# Editing an antibody Fv against an Eimeriidae thioredoxin

The target is a thioredoxin from Eimeriidae, possibly one domain of the full protein: MPSQLVKSAQEYDAATQEGTVVVTFFATWNGPSRQIKPFVEEQSNKKEYANFKFVQVDADECPELTEREDVSSMPTLKIYKNGKCIQNLAGANVNTVSECLKKLIQAN

The starting binder is an antibody Fv: VH: QVQLEQSGAEVKKPGSSVKVSCKASGPTSTYGSMSWVRQAPGQGLEWMGRINTYRGNTNYAQKFQGRVTFTADKSTATSYMELRSLKSEDTAVYYCARRIVKPDLFAWDVWGLGTTVTVSS VL: DIVMTQSPLSLPVIPGEPASISCRSSQSLLFGDGFTYLDWYLQKPGQSPQLLIYLVSNRASGVPDRFSGSGSGTDFTLTISRVEAEDVGVYYCLQTLSLESLTFGGGTKLEIK

A model of the two together, with the target as the first chain:
């Protein structure tokens, strides 16, 4: 499923309220973010992740939200389950994201 | 701009507790991480821990684990640091501080003026 | 906890001359995002600390060009190209690798002689 670009704290709260939600905080100027963003988008379209909602946040467009959520490095991946943050990967990369998503499926 | 106003100086007896307040004002006063840092007379800076003033989660420096509690009241934009079982070694200036770092762009910080806590019999 | 060691403890300088302060960490401050999490603070006499340098080498807003930072891994240096009277105070390095534990160095007092 296509990822949702969130542009405000209100949209973020609504998007992370229910189900399993994978959030990526990114910055367009950040090299690791430029690598991880297309990878996460590719994962969002895989059948094995069809039950997950994928959300993206541009950290420069949402500075208060990134501060509120303790995002101090880019990229950061967060996993929500029914409104509760159950995973936080600061400095996420392709390997750590791939492993996190695989474990999340297995934990169901 | 963001400003941090701290409560006034306190004199305490050993074994008692102290609670220092830090009120934030300005555009981002209700959100983000607030650090507590102390400085004993003639000594260096010592990080005590932080609180996320929106979510309420905390991290305490190992030295203070079990003796310190941070809280925040979002309705008043005020954070609190309570240090229990005071000893003379706790005589210090206690700062609240907030910083924002955007890698490859900018960073800034703001500190309260400090709260002097004197522990003596 | 990551131990931060500063040297020298005290640094007397003549105005107009350069100054250099060393900071060493007990482990690498390089994080998986490619940044190294070492900051420098100045506490002027009678004042609260203020941020000078973040992420090794970036000047905070309003910090003069005469301040520069360098280093990598575990060894870091703050350099003042031409010391001015207003630069007196105590300089601290700070590691910010994780939100869970931050550590200041012991401080370096810069004095005019």
């Amino acid at each position: 499923m296509p990822s949702q670009l969130v542009k405000s704290a209100q949209e973020y709260d609504a998007a992370t309220q229910e189900g399993t939600v994978v959030v990526t905080f990114f910055a367009t100027w950040n090299g690791p973010s430029r690598q991880i963003k297309p990878f996460v988008e590719e994962q969002s379209n895989k059948k094995e992740y069809a039950n997950f909602k994928f959300v993206q946040v541009d950290a420069d467009e949402c500075p208060e939200l990134t501060e509120r959520e303790d995002v101090s490095s880019m990229p950061t991946l967060k996993i929500y389950k029914n409104g509760k943050c159950i995973q936080n990967l600061a400095g996420a990369n392709v390997n750590t994201v791939s492993e996190c998503l695989k474990k999340l499926i297995q934990a169901n | 701009q963001v400003q941090l106003e701290q409560s006034g100086a306190e004199v305490k007896k050993p074994g008692s507790s102290v609670k220092v307040s830090c009120k934030a004002s300005g555009p981002t006063s209700t959100y983000g991480s607030m650090s507590w840092v102390r400085q004993a007379p003639g000594q260096g800076l010592e990080w005590m821990g932080r609180i996320n003033t929106y979510r309420g989660n905390t991290n305490y420096a190992q030295k203070f684990q079990g003796r310190v509690t941070f809280t925040a009241d979002k309705s008043t934009a005020t954070s609190y640091m309570e240090l229990r079982s005071l000893k003379s070694e706790d005589t210090a200036v206690y700062y609240c501080a907030r910083r924002i770092v955007k890698p490859d762009l900018f960073a800034w910080d703001v500190w309260g003026l400090g709260t002097t806590v004197t522990v003596s019999s | 906890d990551i131990v931060m060691t500063q040297s020298p403890l005290s640094l007397p300088v003549i105005p107009g001359e350069p100054a250099s302060i060393s900071c060493r960490s007990s482990q690498s401050l390089l994080f998986g995002d490619g940044f190294t999490y070492l900051d420098w603070y100045l506490q002027k006499p009678g004042q609260s600390p203020q941020l000078l340098i973040y992420l090794v080498s970036n000047r905070a807003s309003g910090v003069p060009d005469r301040f520069s930072g360098s280093g990598s891994g575990t060894d870091f240096t703050l350099t003042i190209s031409r010391v001015e009277a207003e630069d007196v105070g105590v300089y601290y390095c700070l590691q910010t690798l994780s939100l869970e534990s931050l550590t200041f160095g012991g401080g370096t007092k810069l004095e005019i002689k």

H: marks heavy-chain residues, L: marks light-chain residues, and target residues have no prefix. Numbering runs sequentially along each chain rather than following an antibody scheme. All structures and outcomes here are computed predictions, not measurements.

## The site

The site includes a helical stretch carrying E64, E67, R68 and E69, the loop from D70 to M74, and nearby W29, D60 and A90. At the start, H:R50, H:R55, H:R98 and H:K102 form salt bridges with D70, E69, E67 and D60, respectively. H:N52 hydrogen-bonds to D70 and the R68 backbone, while L:F35 rests against W29.

Each candidate is made from the template, meaning the best design so far, and compared with it.

## Around R68, W29 and S73

The predicted outcome of H:Y31F + H:P103D + L:Y37Q is a large loss of binding. In the template, H:Y31 lies against R68, H:P103 rests on W29, and L:Y37 grazes S72 and S73. The candidate has no reliable pose, so its contacts cannot be read. An aspartate may be unwelcome near this acidic surface, but any of the edits could be responsible.

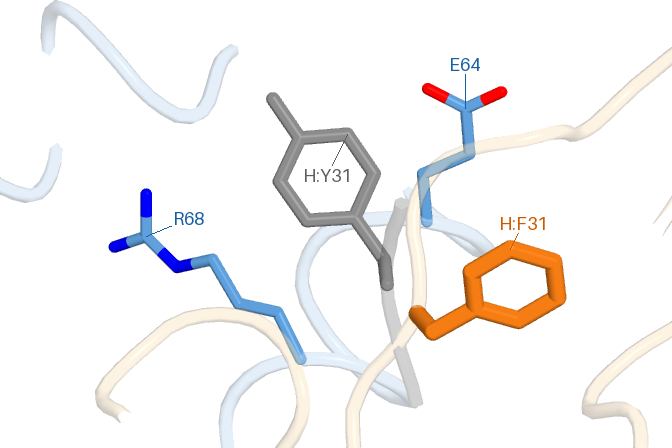
H:Y31F near target E64 and R68, with the old side chain in gray, the new one in orange and target residues in blue. Here and below, any dashes link polar atoms that lie close in one sampled model; the text follows the consensus of the predictions, so the two can differ.

The H:Y54F + H:R55F candidate is built from the same template and is predicted to be the weaker binder. H:Y54 originally packs against R68 and hydrogen-bonds to it, while H:R55 pairs with E69. Phenylalanine side chains can make neither polar interaction. That could explain the loss, although the candidate's placement is too uncertain to tell.

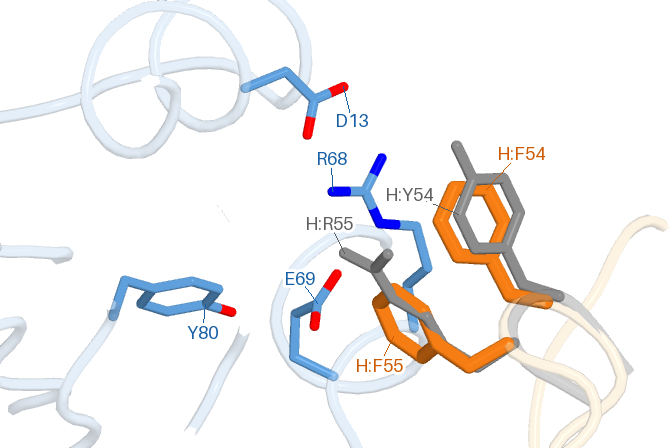
H:R55F and H:Y54F laid onto the template's pose, with target D13, R68, E69 and Y80.

Grafting H:P103E + L:F31P onto the template loosens its modelled grip. The template uses H:P103 against W29 and L:F31 against S73 and A90. The edits take a backbone constraint out of CDR-H3, put one into CDR-L1 and remove an aromatic ring. Either loop might be distorted, and no dependable pose emerges to show which.

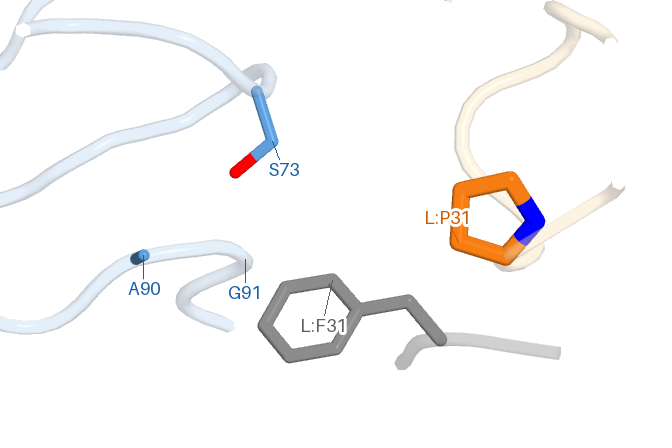
L:F31P beside target S73, A90 and G91.

H:I100L + H:L105F + L:D33N is expected to lower affinity sharply. The original residues make only glancing contact: H:I100 with E67, H:L105 with W29 and D60, and L:D33 with P32, S73 and M74. The candidate cannot be placed with confidence, and these faint contacts do not explain so large a loss. The starting design remains the template.

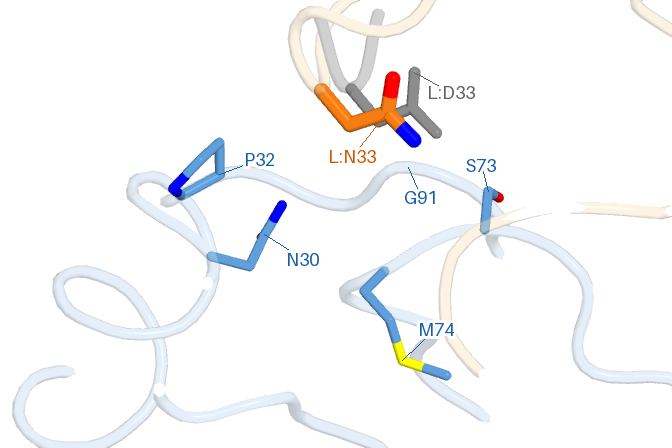
L:D33N with target N30, P32, S73, M74 and G91.

## The heavy-chain loops

The computed outcome of H:R55Y is a gain in binding. The arginine forms a salt bridge with E69, but it also sits close to the like-charged R68. Tyrosine packs against E69 and hydrogen-bonds to it, probably keeping a useful partner while relieving repulsion. Its hydroxyl offers something the earlier phenylalanine lacks, though that candidate also changes H:Y54. The gain comes even though H:Y54 loses its hydrogen bond to R68, and this candidate becomes the template.

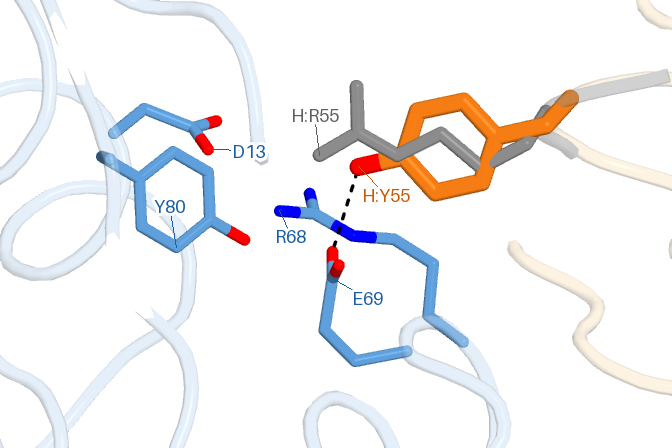
H:R55Y with target D13, R68, E69 and Y80.

Built from this new template, the H:P103F candidate is predicted to bind more weakly. Here the proline only brushes D60, and phenylalanine finds no lasting contact at all. With so little direct contact at stake, proline's value may lie in shaping CDR-H3. That reading also fits the losses of the candidates carrying aspartate or glutamate here.

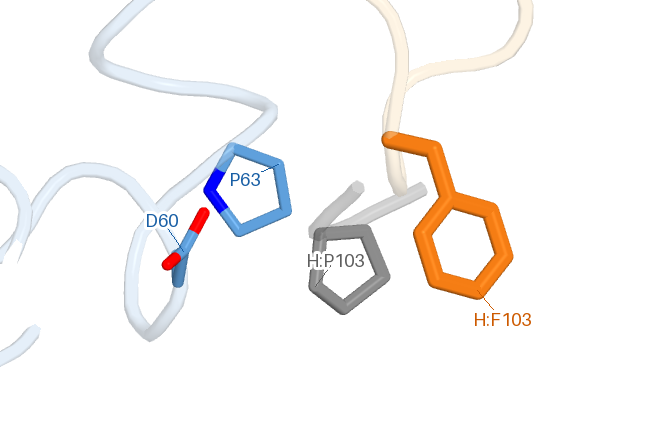
H:P103F near target D60 and P63.

Adding H:T30Y + H:R50K + H:Y54R to the template greatly loosens its predicted grip. Beforehand, H:T30 has no stable partner, H:R50 pairs with D70, and H:Y54 leans on R68. Lysine keeps the positive charge but has a shorter reach and different hydrogen-bond geometry, while arginine at H:54 could repel R68. With no trustworthy pose, both explanations remain guesses.

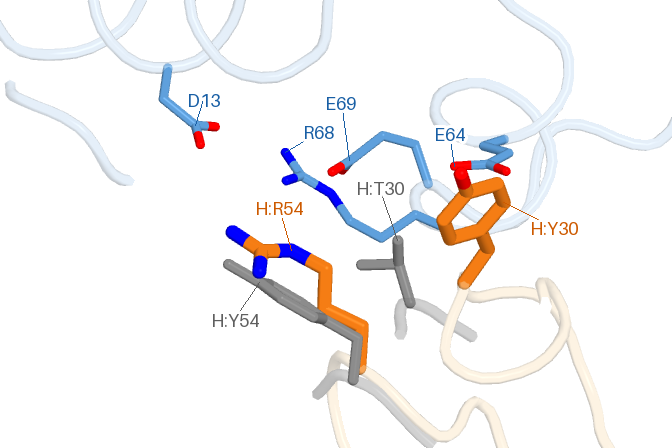
H:Y54R and H:T30Y laid onto the template's pose, with target D13, E64, R68 and E69.

## CDR-H3 and CDR-L1

H:R99F + H:D104G is expected to raise affinity. H:R99 only skims E67, whereas the phenylalanine settles against S72. H:D104 lies at the edge of D60, and the glycine instead lightly touches W29. Nearby, H:V101 gains packing on T66 and a backbone hydrogen bond to E67, while L:D33 loses its packing on S73 and L:Y37 its hydrogen bond to the S72 backbone.

Replacing two charged residues with a ring and a flexible glycine may let CDR-H3 sit more closely. Neither edit is tested alone, and both carry forward into the template.

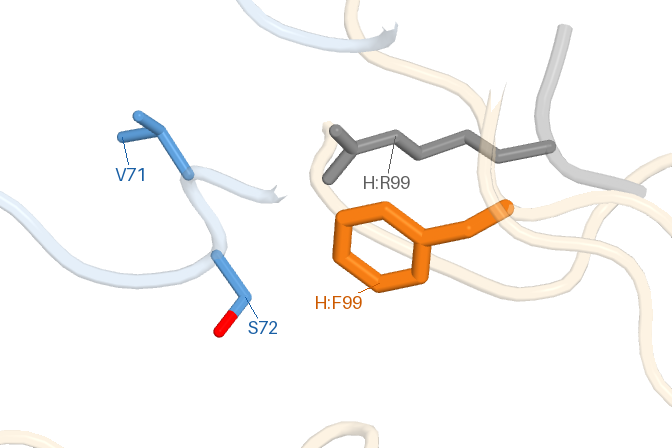
H:R99F near target V71 and S72, with the old binder laid onto the new pose.

The modelled outcome of H:I100T + L:F31H is a loss of binding. Threonine packs on E67 and hydrogen-bonds to it, where isoleucine hardly reaches it. However, L:F31 covers S73, A90 and G91, and histidine retains only a slight touch on S73.

The pose also shifts. Hydrogen bonds form from the H:S33 backbone to E67 and from H:N57 to D70, and H:F106 meets P63. Packing is lost between H:S29 and E64, H:F99 and S72, and H:V101 and T66. The new bonds apparently fail to make up for it.

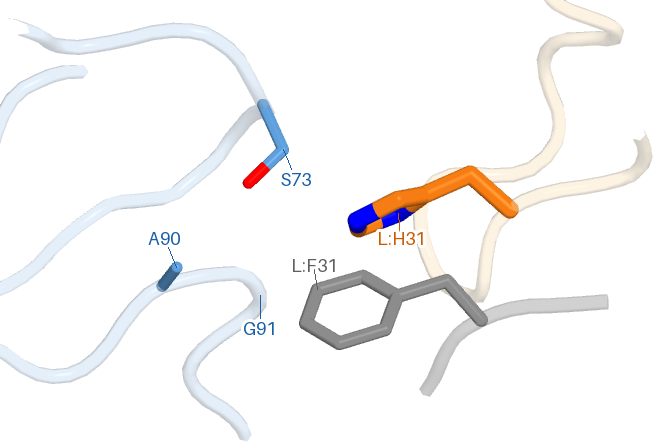
L:F31H beside target S73, A90 and G91.

The H:V101A + H:P103G + H:F106N candidate is predicted to be a much weaker binder than the template. H:V101 fits against P63, T66 and E67, but alanine just grazes T66. H:F106 packs on W29 and S72, while asparagine holds no steady contact. Glycine at H:103 exchanges proline's packing on D60 for a backbone hydrogen bond to W29. The binder shifts, and H:S29 and H:F99 lose their packing too. Stripping nonpolar bulk and rigidity from one loop probably undermines its fit.

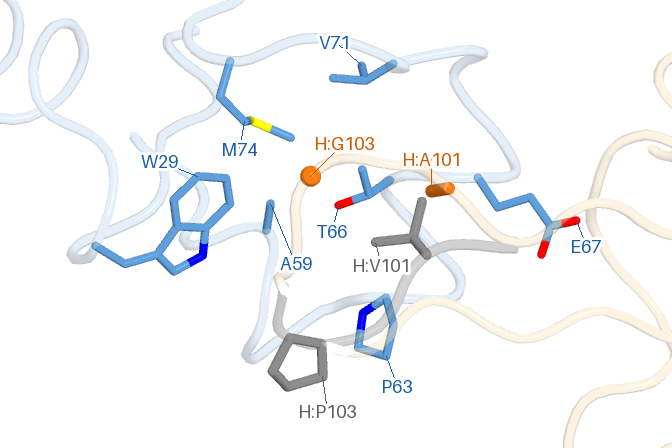
H:V101A and H:P103G with target W29, A59, P63, T66, E67, V71 and M74.

Grafting H:Y54L + H:G104R onto the template severely weakens its computed grip. The edits remove the ring lying against R68 and put a long, charged side chain where glycine just meets W29. Lost aromatic packing and a crowded loop are both plausible causes, but the model gives no convincing pose to separate them.

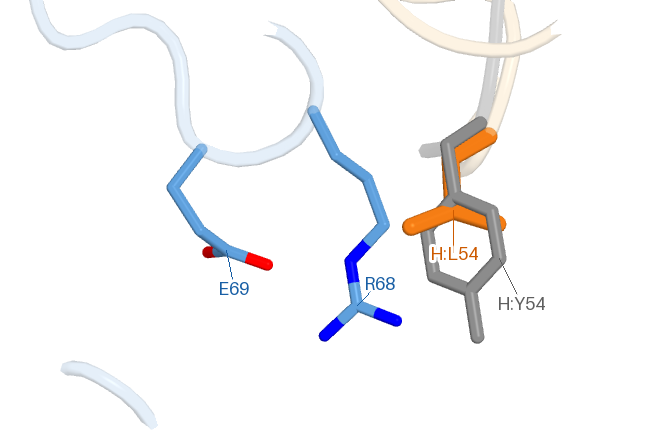
H:Y54L laid onto the template's pose, with target R68 and E69.

H:I100T + L:F31H + L:Y37R is expected to increase affinity. L:Y37 now only brushes S72 and S73, whereas arginine hydrogen-bonds to the S72 backbone and packs on S73. L:D33 regains its packing on S73. Histidine keeps the contact with A90, and threonine, like isoleucine, scarcely touches E67.

The other two edits lose ground against this same template when made as a pair, so adding L:Y37R is what reverses the prediction. Its long side chain probably secures the target loop by reaching the backbone. All three edits enter the template, although arginine's effect without the other two is unknown.

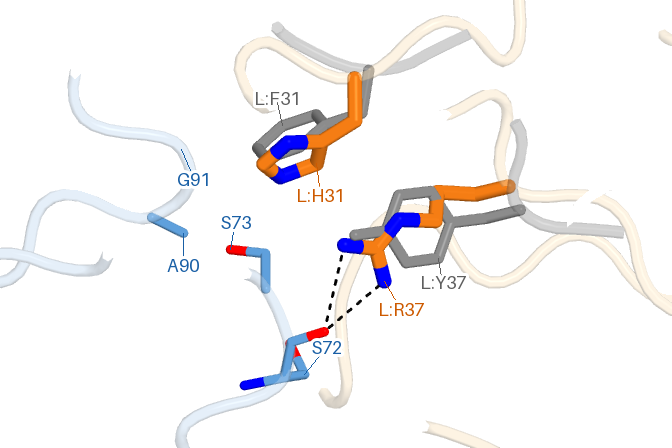
L:F31H and L:Y37R with target S72, S73, A90 and G91.

The predicted outcome of H:T100Y is a loss of binding. Tyrosine packs on E67, which threonine only grazes. H:N57 also gains a hydrogen bond to D70, and H:P103 gains packing on W29. Against that, H:Y31 loses its packing on R68, H:F99 on S72 and H:V101 on T66. The large ring seems to make its own contact by displacing its neighbours.

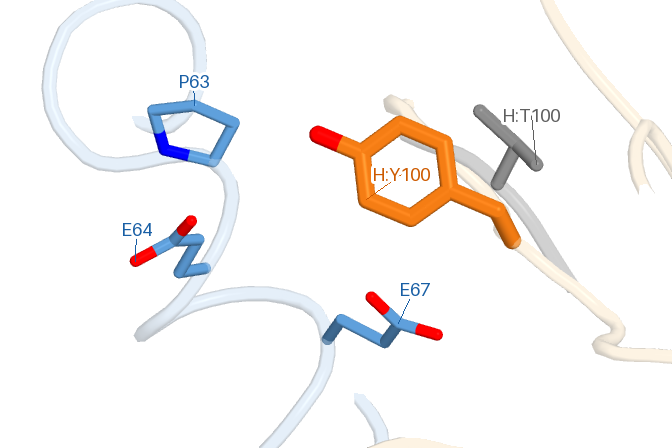
H:T100Y near target P63, E64 and E67.

## Facing E64, D70 and W29

The H:S29K candidate is predicted to be neither stronger nor weaker than the template, which stays as it is. Serine packs against E64 and hydrogen-bonds to it through its backbone, while lysine makes no persistent contact. This contact appears dispensable, and placing a positive charge near an acid does not guarantee a salt bridge.

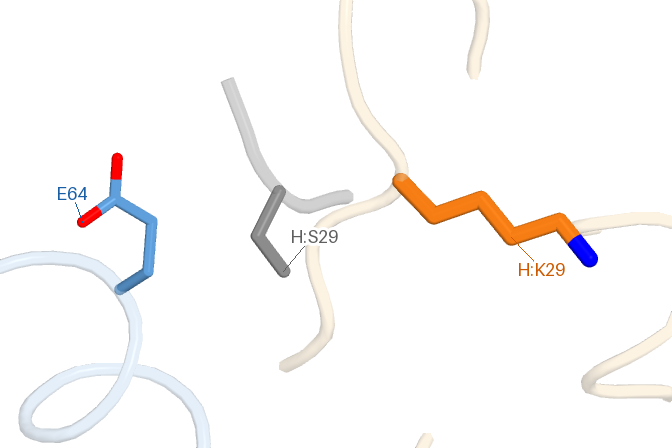
H:S29K beside target E64.

Introducing H:R50F + H:G104H greatly loosens the template's modelled grip. The H:R50 salt bridge to D70 disappears, and phenylalanine finds no stable partner. Histidine packs on W29 more fully than glycine does, and H:S33 gains a hydrogen bond to D70, but H:S29 loses its packing on E64 and L:R37 on S73. The missing salt bridge is a likely cause, although added bulk at H:104 may contribute.

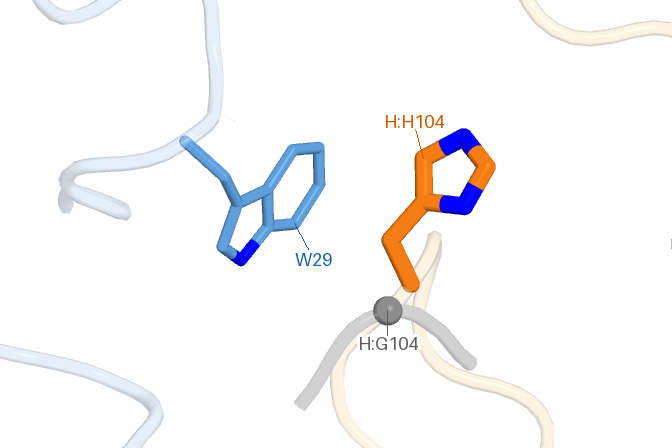
H:G104H beside target W29.

## What this target wants

The best design carries H:R55Y + H:R99F + H:I100T + H:D104G + L:F31H + L:Y37R. It is predicted to bind far better than the starting Fv, with a confidently modelled interface.

Its sequence is: VH: QVQLEQSGAEVKKPGSSVKVSCKASGPTSTYGSMSWVRQAPGQGLEWMGRINTYYGNTNYAQKFQGRVTFTADKSTATSYMELRSLKSEDTAVYYCARFTVKPGLFAWDVWGLGTTVTVSS VL: DIVMTQSPLSLPVIPGEPASISCRSSQSLLHGDGFTRLDWYLQKPGQSPQLLIYLVSNRASGVPDRFSGSGSGTDFTLTISRVEAEDVGVYYCLQTLSLESLTFGGGTKLEIK

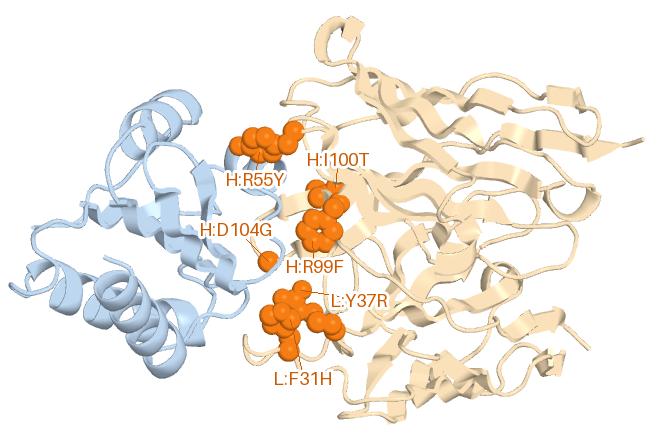
The final complex, with the target in pale blue, the binder in pale orange and side chains that differ from the start as orange spheres.

Along E67 to D70, the predictions favor carefully placed polar partners. H:R50 and H:R98 pair with D70 and E67, and H:N52 hydrogen-bonds to D70 and the R68 backbone. Beside R68 they favor neutral aromatic residues: H:Y31 and H:Y54 for packing, and H:Y55 for its hydrogen bond to E69.

In CDR-H3, the favored design has nonpolar packing from H:F99 on S72, H:V101 on P63, T66 and E67, and H:F106 on W29, S72 and M74. It keeps proline at H:103 and glycine at H:104. On the light chain, L:R37 supplies a long hydrogen-bond donor to the S72 backbone, supported by L:D33 on S73, L:F35 on W29, L:H31 on A90 and L:L99 on D70 and S72.

The predictions argue against arginine at H:55, a large ring at H:100 and replacing H:P103. Candidates that replace H:R50, H:Y54 or H:G104, or shrink H:V101 and H:F106, also fare poorly, though always with several edits at once. Above all, the predictions favor new contacts that leave the surrounding packing in place.